# A nanobody against the head-tail adaptor protein of Nostoc linckia

The binder covers a surface of short strands and adjoining loops on the Nostoc linckia head-tail adaptor protein, where hydrophobic side chains lie among polar groups and exposed backbone. Every structure and binding outcome here is a computed prediction, not a laboratory measurement.

Target sequence, possibly a single domain: MGEPFTFQPVNGQAGSKYGIFRDAYTGVDTDGVSIATVEPTIGVRLSDFSQAPRRMDICIIRGVTYRVLRSEPDGDGGSMLYLEKTGVS

Starting nanobody: QVQLQESGGGLVQPGGSLRLSCAASGDVSSIIFIGWYRQSPGKQRELVATIFSSGSTTHVYSVKGRFTISRENAKNAWYLQMNSLKPEDTGVYYCHAFLSDYTHSWGQGTQVTVSS

Predicted structure:
């Protein structure tokens, strides 16, 4: 279960990848207490990449261009990529 | 800095065709990819198509098979060929560049109106 996105590494060619995207948001929990703003992330399977995604690689998701801030492997062949919108004006 | 200028918009009947052009000037070697976006009245700007320096392209589902993004061999110019136009394609079309310093450049837009 994932959605397609375009991955453009710093060095290499763009390609289509799949991931589980979580957009940034701020909300409240079931007790009505405000939770912190959650930065955008995309969960990926590392085997889908010839080189593991790294800081400054580019993800184009739903027409929005993000840069990778960091990659946190989950120890089970996946990784969570933490993202930041590029060129926010 | 990169400056972008669109041209080729206009009024066309449903089923017709238009070819949009995007000319780039300035530090054009810094362009990582070029995209076309469109904005219909009262809606958010949406991605239509992207072409990367490798020549690979992507298109959103609603225009796949009808629109083609391409690049001129001499570089500094890109095109969006729009065929089988529908009234829903009406909007302002923007050329977009993503640059090596991780910033964006946008043109001023060109109006496309599809109406009988």
């Amino acid at each position: 279960m994932g959605e397609p996105f375009t991955f453009q590494p710093v060095n290499g060619q763009a390609g289509s990848k799949y991931g589980i995207f979580r957009d940034a948001y701020t909300g409240v929990d079931t007790d009505g207490v405000s939770i912190a703003t959650v930065e955008p992330t995309i969960g990926v399977r590392l085997s889908d990449f010839s080189q593991a995604p790294r800081r400054m690689d580019i993800c184009i998701i739903r027409g929005v261009t993000y840069r990778v801030l960091r990659s946190e492997p989950d120890g089970d062949g996946g990784s969570m990529l933490y993202l930041e919108k590029t060129g926010v004006s | 800095q990169v400056q972008l200028q669109e041209s080729g918009g206009g009024l066309v009947q449903p089923g017709g065709s238009l070819r949009l052009s995007c000319a780039a000037s300035g530090d054009v070697s810094s362009i990582i990819f070029i995209g076309w976006y469109r904005q219909s009245p009262g809606k958010q700007r949406e991605l239509v198509a992207t072409i990367f320096s490798s020549g690979s392209t992507t298109h959103v589902y609603s225009v796949k098979g009808r629109f083609t993004i391409s690049r001129e061999n001499a570089k500094n110019a890109w095109y969006l060929q729009m065929n089988s136009l529908k009234p829903e394609d009406t909007g302002v079309y923007y050329c977009h560049a993503f640059l090596s310093d991780y910033t964006h450049s946008w043109g001023q837009g060109t109006q496309v109106t599809v109406s009988s």

Numbering runs sequentially along each chain, without antibody conventions. Each design is compared with the parent sequence, the best one so far.

## The strands around target Ile58 and Ile60

Binder Phe33 in CDR1 rests on target Ile60, and Phe52 in CDR2 on target Thr6, Ala14 and Ile60. Is F33I+F52V deleterious to binding? Yes, severely so in the prediction, which finds no reliable pose. The smaller side chains may leave Ile60 poorly covered, though their effects cannot be separated.

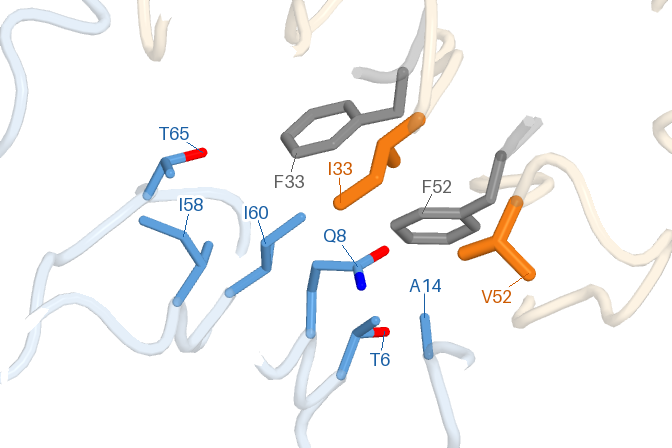
F33I+F52V near target Thr6, Ala14 and Ile60, with old side chains gray, new ones orange and target residues blue. Each close-up shows one of several predicted models, with close polar atoms joined by dashes; the discussion ignores those that don't recur across predictions.

Binder Phe98 in CDR3 lies against target Ile58, Thr65 and Thr86. If F98D were made, would binding suffer? Yes, predicted binding suffers greatly, with no dependable placement. Aspartate probably pays heavily for losing water beside isoleucine and threonine methyl groups.

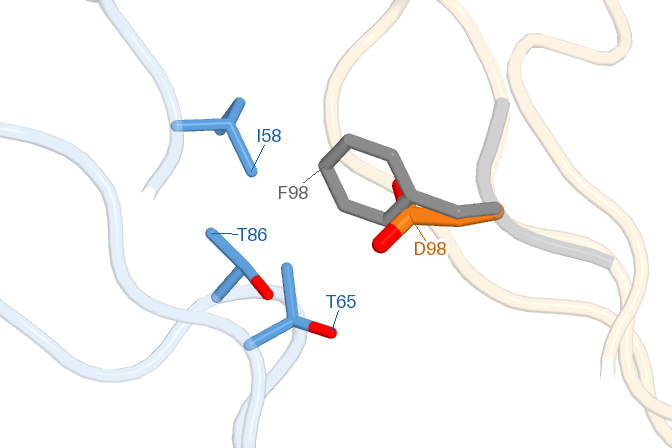
F98D overlaid on the parent's pose, with target Ile58, Thr65 and Thr86.

Binder Ile32 in CDR1 touches target Gln8. Tyr102 in CDR3 packs against target Met56, Ile58 and Arg67 and hydrogen-bonds to the backbones of Met56 and Gly87. How does binding shift, if at all, with I32V+Y102N? It is predicted to shift far downward, and the pose becomes uncertain. Losing the broad tyrosine ring is a plausible cause, but Val32 may contribute.

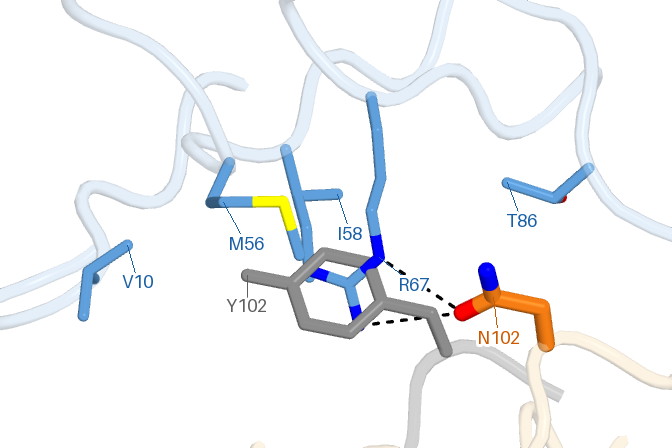
Y102N near target Met56, Ile58 and Arg67.

Following F33M alone, which replaces the binder's ring on target Ile60, how does the design compare with the parent sequence? It is predicted to bind much worse, without a convincing pose. Methionine is also hydrophobic, so the flat, rigid shape of phenylalanine seems to matter.

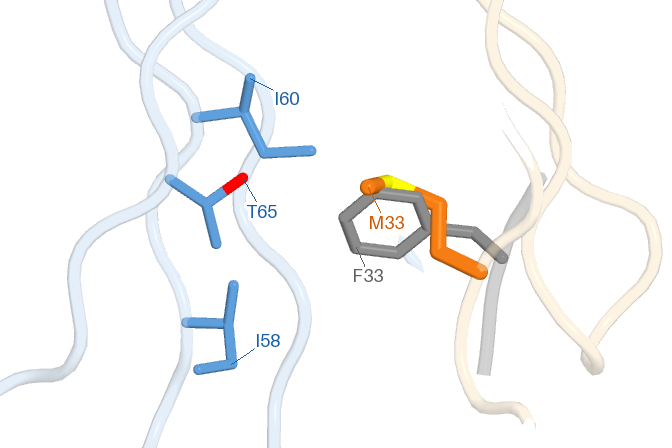
F33M near target Ile58, Ile60 and Thr65.

## CDR2 and neighboring contacts

Binder Thr58 in CDR2 only grazes target Thr6. Good or bad for binding: T58V? Good, according to the model, and this design becomes the parent sequence. Valine still only brushes Thr6, so contacts do not explain the gain. Trading a hydroxyl for a methyl may make this edge easier to bury.

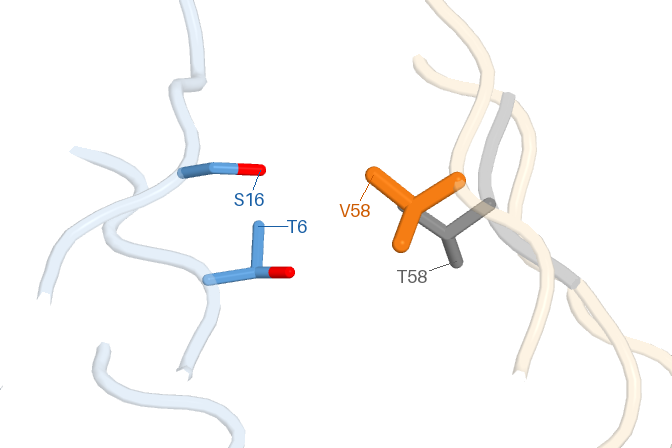
T58V near target Thr6 and Ser16.

While binder Val58 skims target Thr6, His104 in CDR3 leans on target Thr65 and Thr86, hydrogen-bonding to Thr86's side chain and backbone. Is V58Q+H104S deleterious? Yes, the predicted loss is large, and no pose is trustworthy. Serine may be too short to replace those bonds, or glutamine too polar for its site.

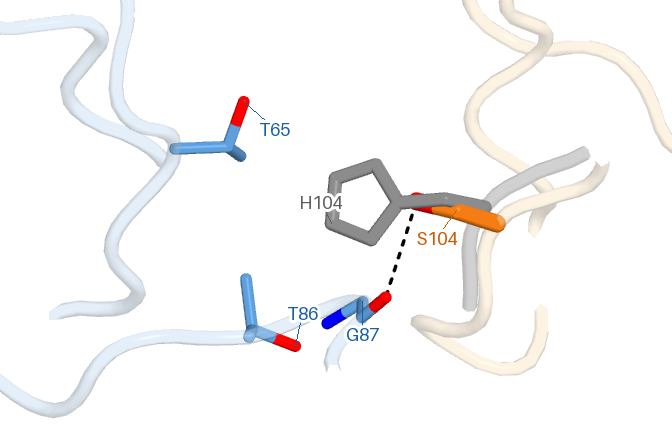
H104S near target Thr65, Thr86 and Gly87.

Binder Ile32 touches target Gln8, and Phe52 now covers target Thr6, Gln8, Ala14 and Ile60. If I32R+F52S were made, would binding suffer? No, predicted binding actually improves, and both substitutions enter the parent sequence.

Arg32 lies against target Val10, while Ser52 scarcely reaches Gln8. Binder Phe33 gains contact with target Gln8 and Ile58, and framework Leu47 with target Ile60. Binder Tyr37 loses its hydrogen bond to target Gly63, Leu47 leaves Gly63, and Ser54 leaves target Gln13. Removing the ring may let its neighbors settle closer, though neither substitution can take sole credit.

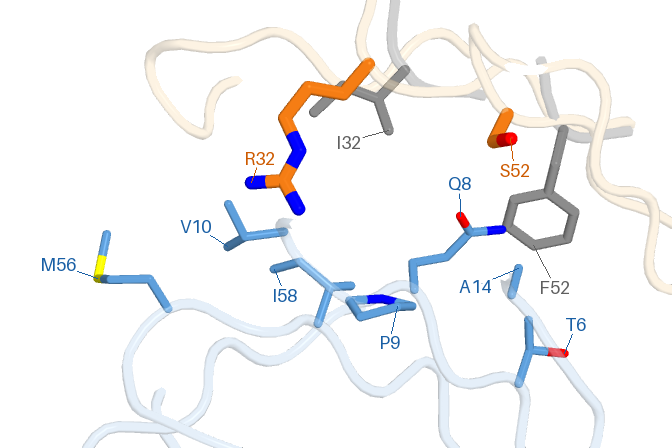
I32R+F52S near target Thr6, Gln8, Val10 and Ala14.

## The CDR3 loop

Binder Ser100 has no lasting contact with the target. How does binding shift, if at all, with S100W? The prediction shifts sharply downward, leaving no credible pose. Lost contacts cannot explain this; the bulky indole may crowd the interface or reshape the loop.

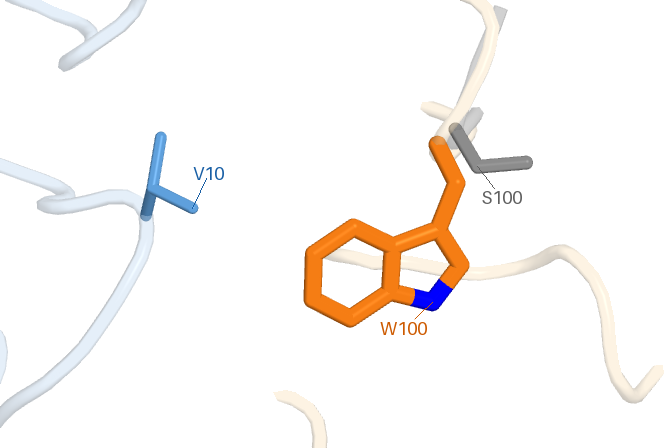
S100W overlaid on the parent's pose, with target Val10.

Binder Asp101 likewise makes no consistent target contact. Following D101S, how does the design compare with the parent sequence? It is predicted to bind comparably, and the parent is kept. Serine also stays clear of the target, suggesting that the charge here matters little.

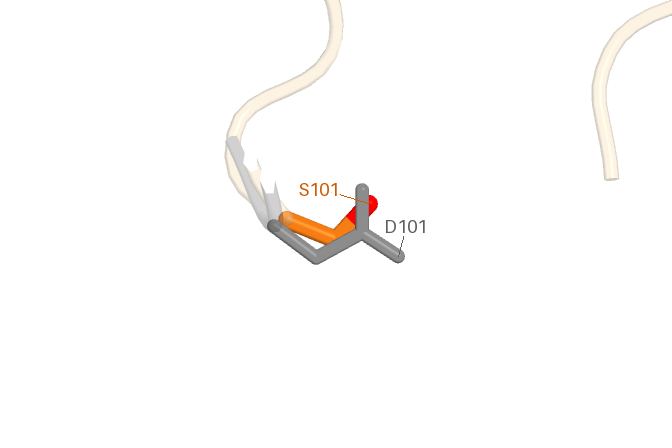
D101S, with no target residue close enough to be drawn.

Binder Phe98 covers target Ile58, Thr65 and Thr86, while Tyr102 packs against target Met56, Ile58 and Arg67 and bonds to Met56's backbone. Good or bad for binding: F98L+Y102F? Bad, by a wide predicted margin.

Leu98 keeps the same partners. Phe102 keeps its packing partners, adds target Thr86 and forms a backbone hydrogen bond with target Gly87, but the bond to Met56 disappears. The pose moves, and binder His104 loses target Thr65. The missing tyrosine hydroxyl may be responsible, as may leucine's different shape.

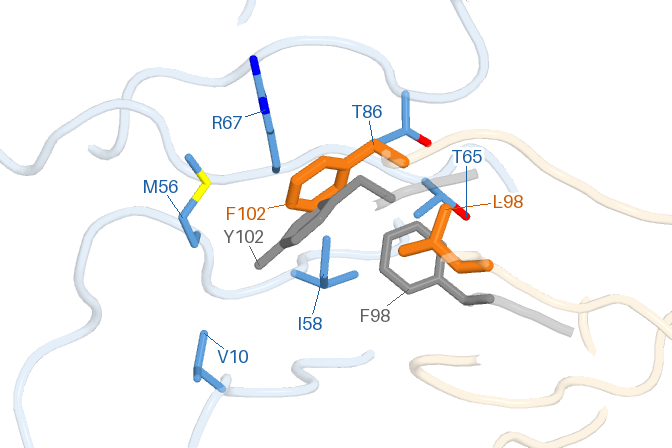
F98L+Y102F near target Met56, Ile58, Thr65, Arg67 and Thr86.

## Polar contacts across the interface

Binder Thr50 in CDR2 now hydrogen-bonds to target Gln8, and Tyr102 holds its place at target Met56, Ile58 and Arg67. Is T50R+Y102W deleterious? Yes, strongly so in the model, which cannot settle on a pose. Arginine may be too long for threonine's space, and tryptophan lacks tyrosine's hydroxyl; either could account for it.

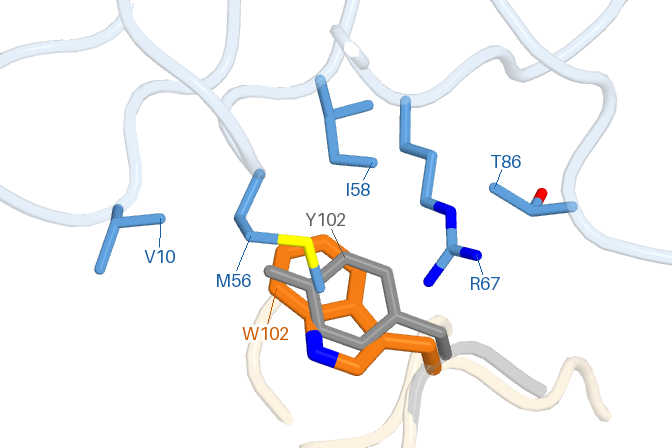
Y102W overlaid on the parent's pose, with target Met56, Ile58 and Arg67.

Binder Phe33 spans target Gln8, Ile58 and Ile60, with Thr50 also bonded to Gln8. If F33H+T50Y were made, would binding suffer? Yes, it is expected to suffer badly, and no firm pose emerges. Histidine brings polarity to the isoleucines, while tyrosine may crowd Gln8.

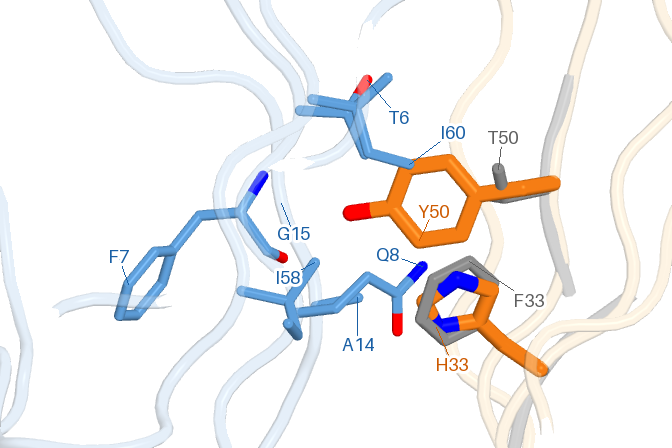
F33H+T50Y overlaid on the parent's pose, with target Gln8, Ile58 and Ile60.

Binder Tyr102 hydrogen-bonds to target Met56, and His104 to target Thr86, each amid close packing. How does binding shift, if at all, with Y102L+H104T? It shifts steeply downward in the prediction, with the placement unresolved. Leucine's side chain cannot hydrogen-bond and threonine has less reach than histidine, so both attachments may weaken.

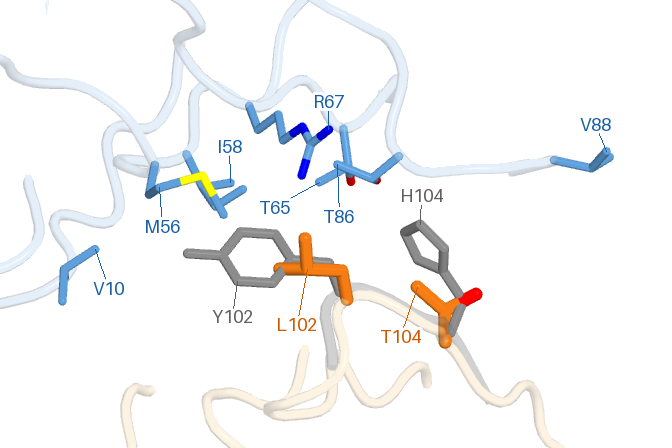
Y102L+H104T overlaid on the parent's pose, with target Met56, Ile58, Arg67 and Thr86.

Following H104F alone, at the binder residue that touches target Thr65 and bonds to Thr86, how does the design compare with the parent sequence? Its predicted binding is far worse, and its pose is unreliable. Phenylalanine keeps a ring but has no polar atoms there, suggesting that this position needs hydrogen bonding.

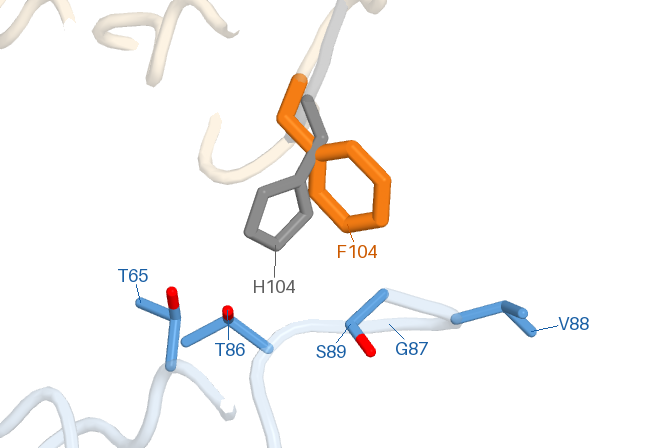
H104F overlaid on the parent's pose, with target Thr65, Thr86 and Gly87.

The parent still has His104 against target Thr65 and Thr86. Good or bad for binding: H104N? Good, the model predicts, and the substitution is carried forward.

Asn104 gives up histidine's packing but keeps a hydrogen bond to target Thr86 and adds another to the backbone of target Gly87. Its own backbone bonds with target Gly87 and Ser89. The compact amide probably preserves polar reach while letting the main chains draw together.

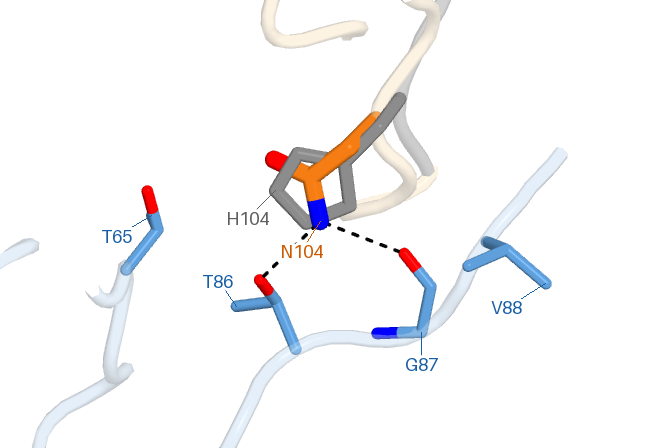
H104N near target Thr65, Thr86, Gly87 and Val88.

Binder Ser56 in CDR2 hydrogen-bonds to the backbone of target Ala14, and Phe98 sits on target Ile58, Thr65 and Thr86. Is S56Y+F98L deleterious? Yes, predicted binding falls heavily, with no secure pose. Tyrosine may not fit serine's niche. Both designs containing F98L fare badly, but neither isolates it.

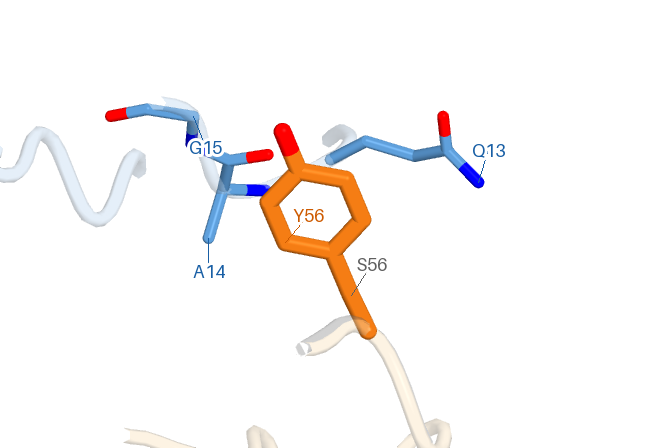
S56Y overlaid on the parent's pose, with target Gln13, Ala14 and Gly15.

## The whole interface

The best design carries I32R+F52S+T58V+H104N. It is predicted to bind far better than the starting nanobody, with a confidently modelled interface.

Its sequence: QVQLQESGGGLVQPGGSLRLSCAASGDVSSIRFIGWYRQSPGKQRELVATISSSGSTVHVYSVKGRFTISRENAKNAWYLQMNSLKPEDTGVYYCHAFLSDYTNSWGQGTQVTVSS

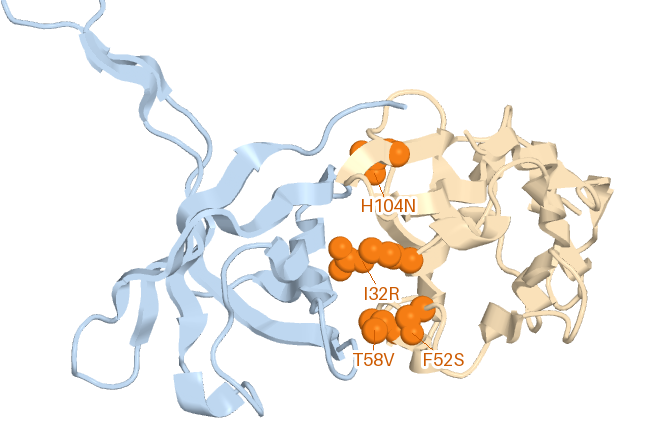
The final complex, with the target pale blue, the binder pale orange and side chains that differ from the start as orange spheres.

The predictions favor an aromatic center: binder Phe33 over target Gln8, Ile58 and Ile60, Phe98 over target Ile58, Thr65 and Thr86, and Tyr102 against target Met56, Ile58 and Arg67. Evidence is most direct for Phe33 and Phe98, since Tyr102 only ever changes alongside another residue.

Around that center, they favor compact polar side chains: binder Thr50 for target Gln8, Ser56 for the backbone of target Ala14, and especially Asn104 for the target's Thr86 to Ser89 loop, where binder Thr103 also packs. Valine suits binder position 58, ultimately resting on target Thr6 and Ala14 through Ser16. Framework Tyr37 and Leu47 cover target Gly63 and Ile60, respectively. Arg32 and Ser52 are favored as a pair, and position 101 tolerates serine.

The predictions argue against methionine at binder position 33, aspartate at 98, tryptophan at 100 and phenylalanine at 104. Less directly, they discourage replacing Tyr102 or adding bulk at positions 50 and 56.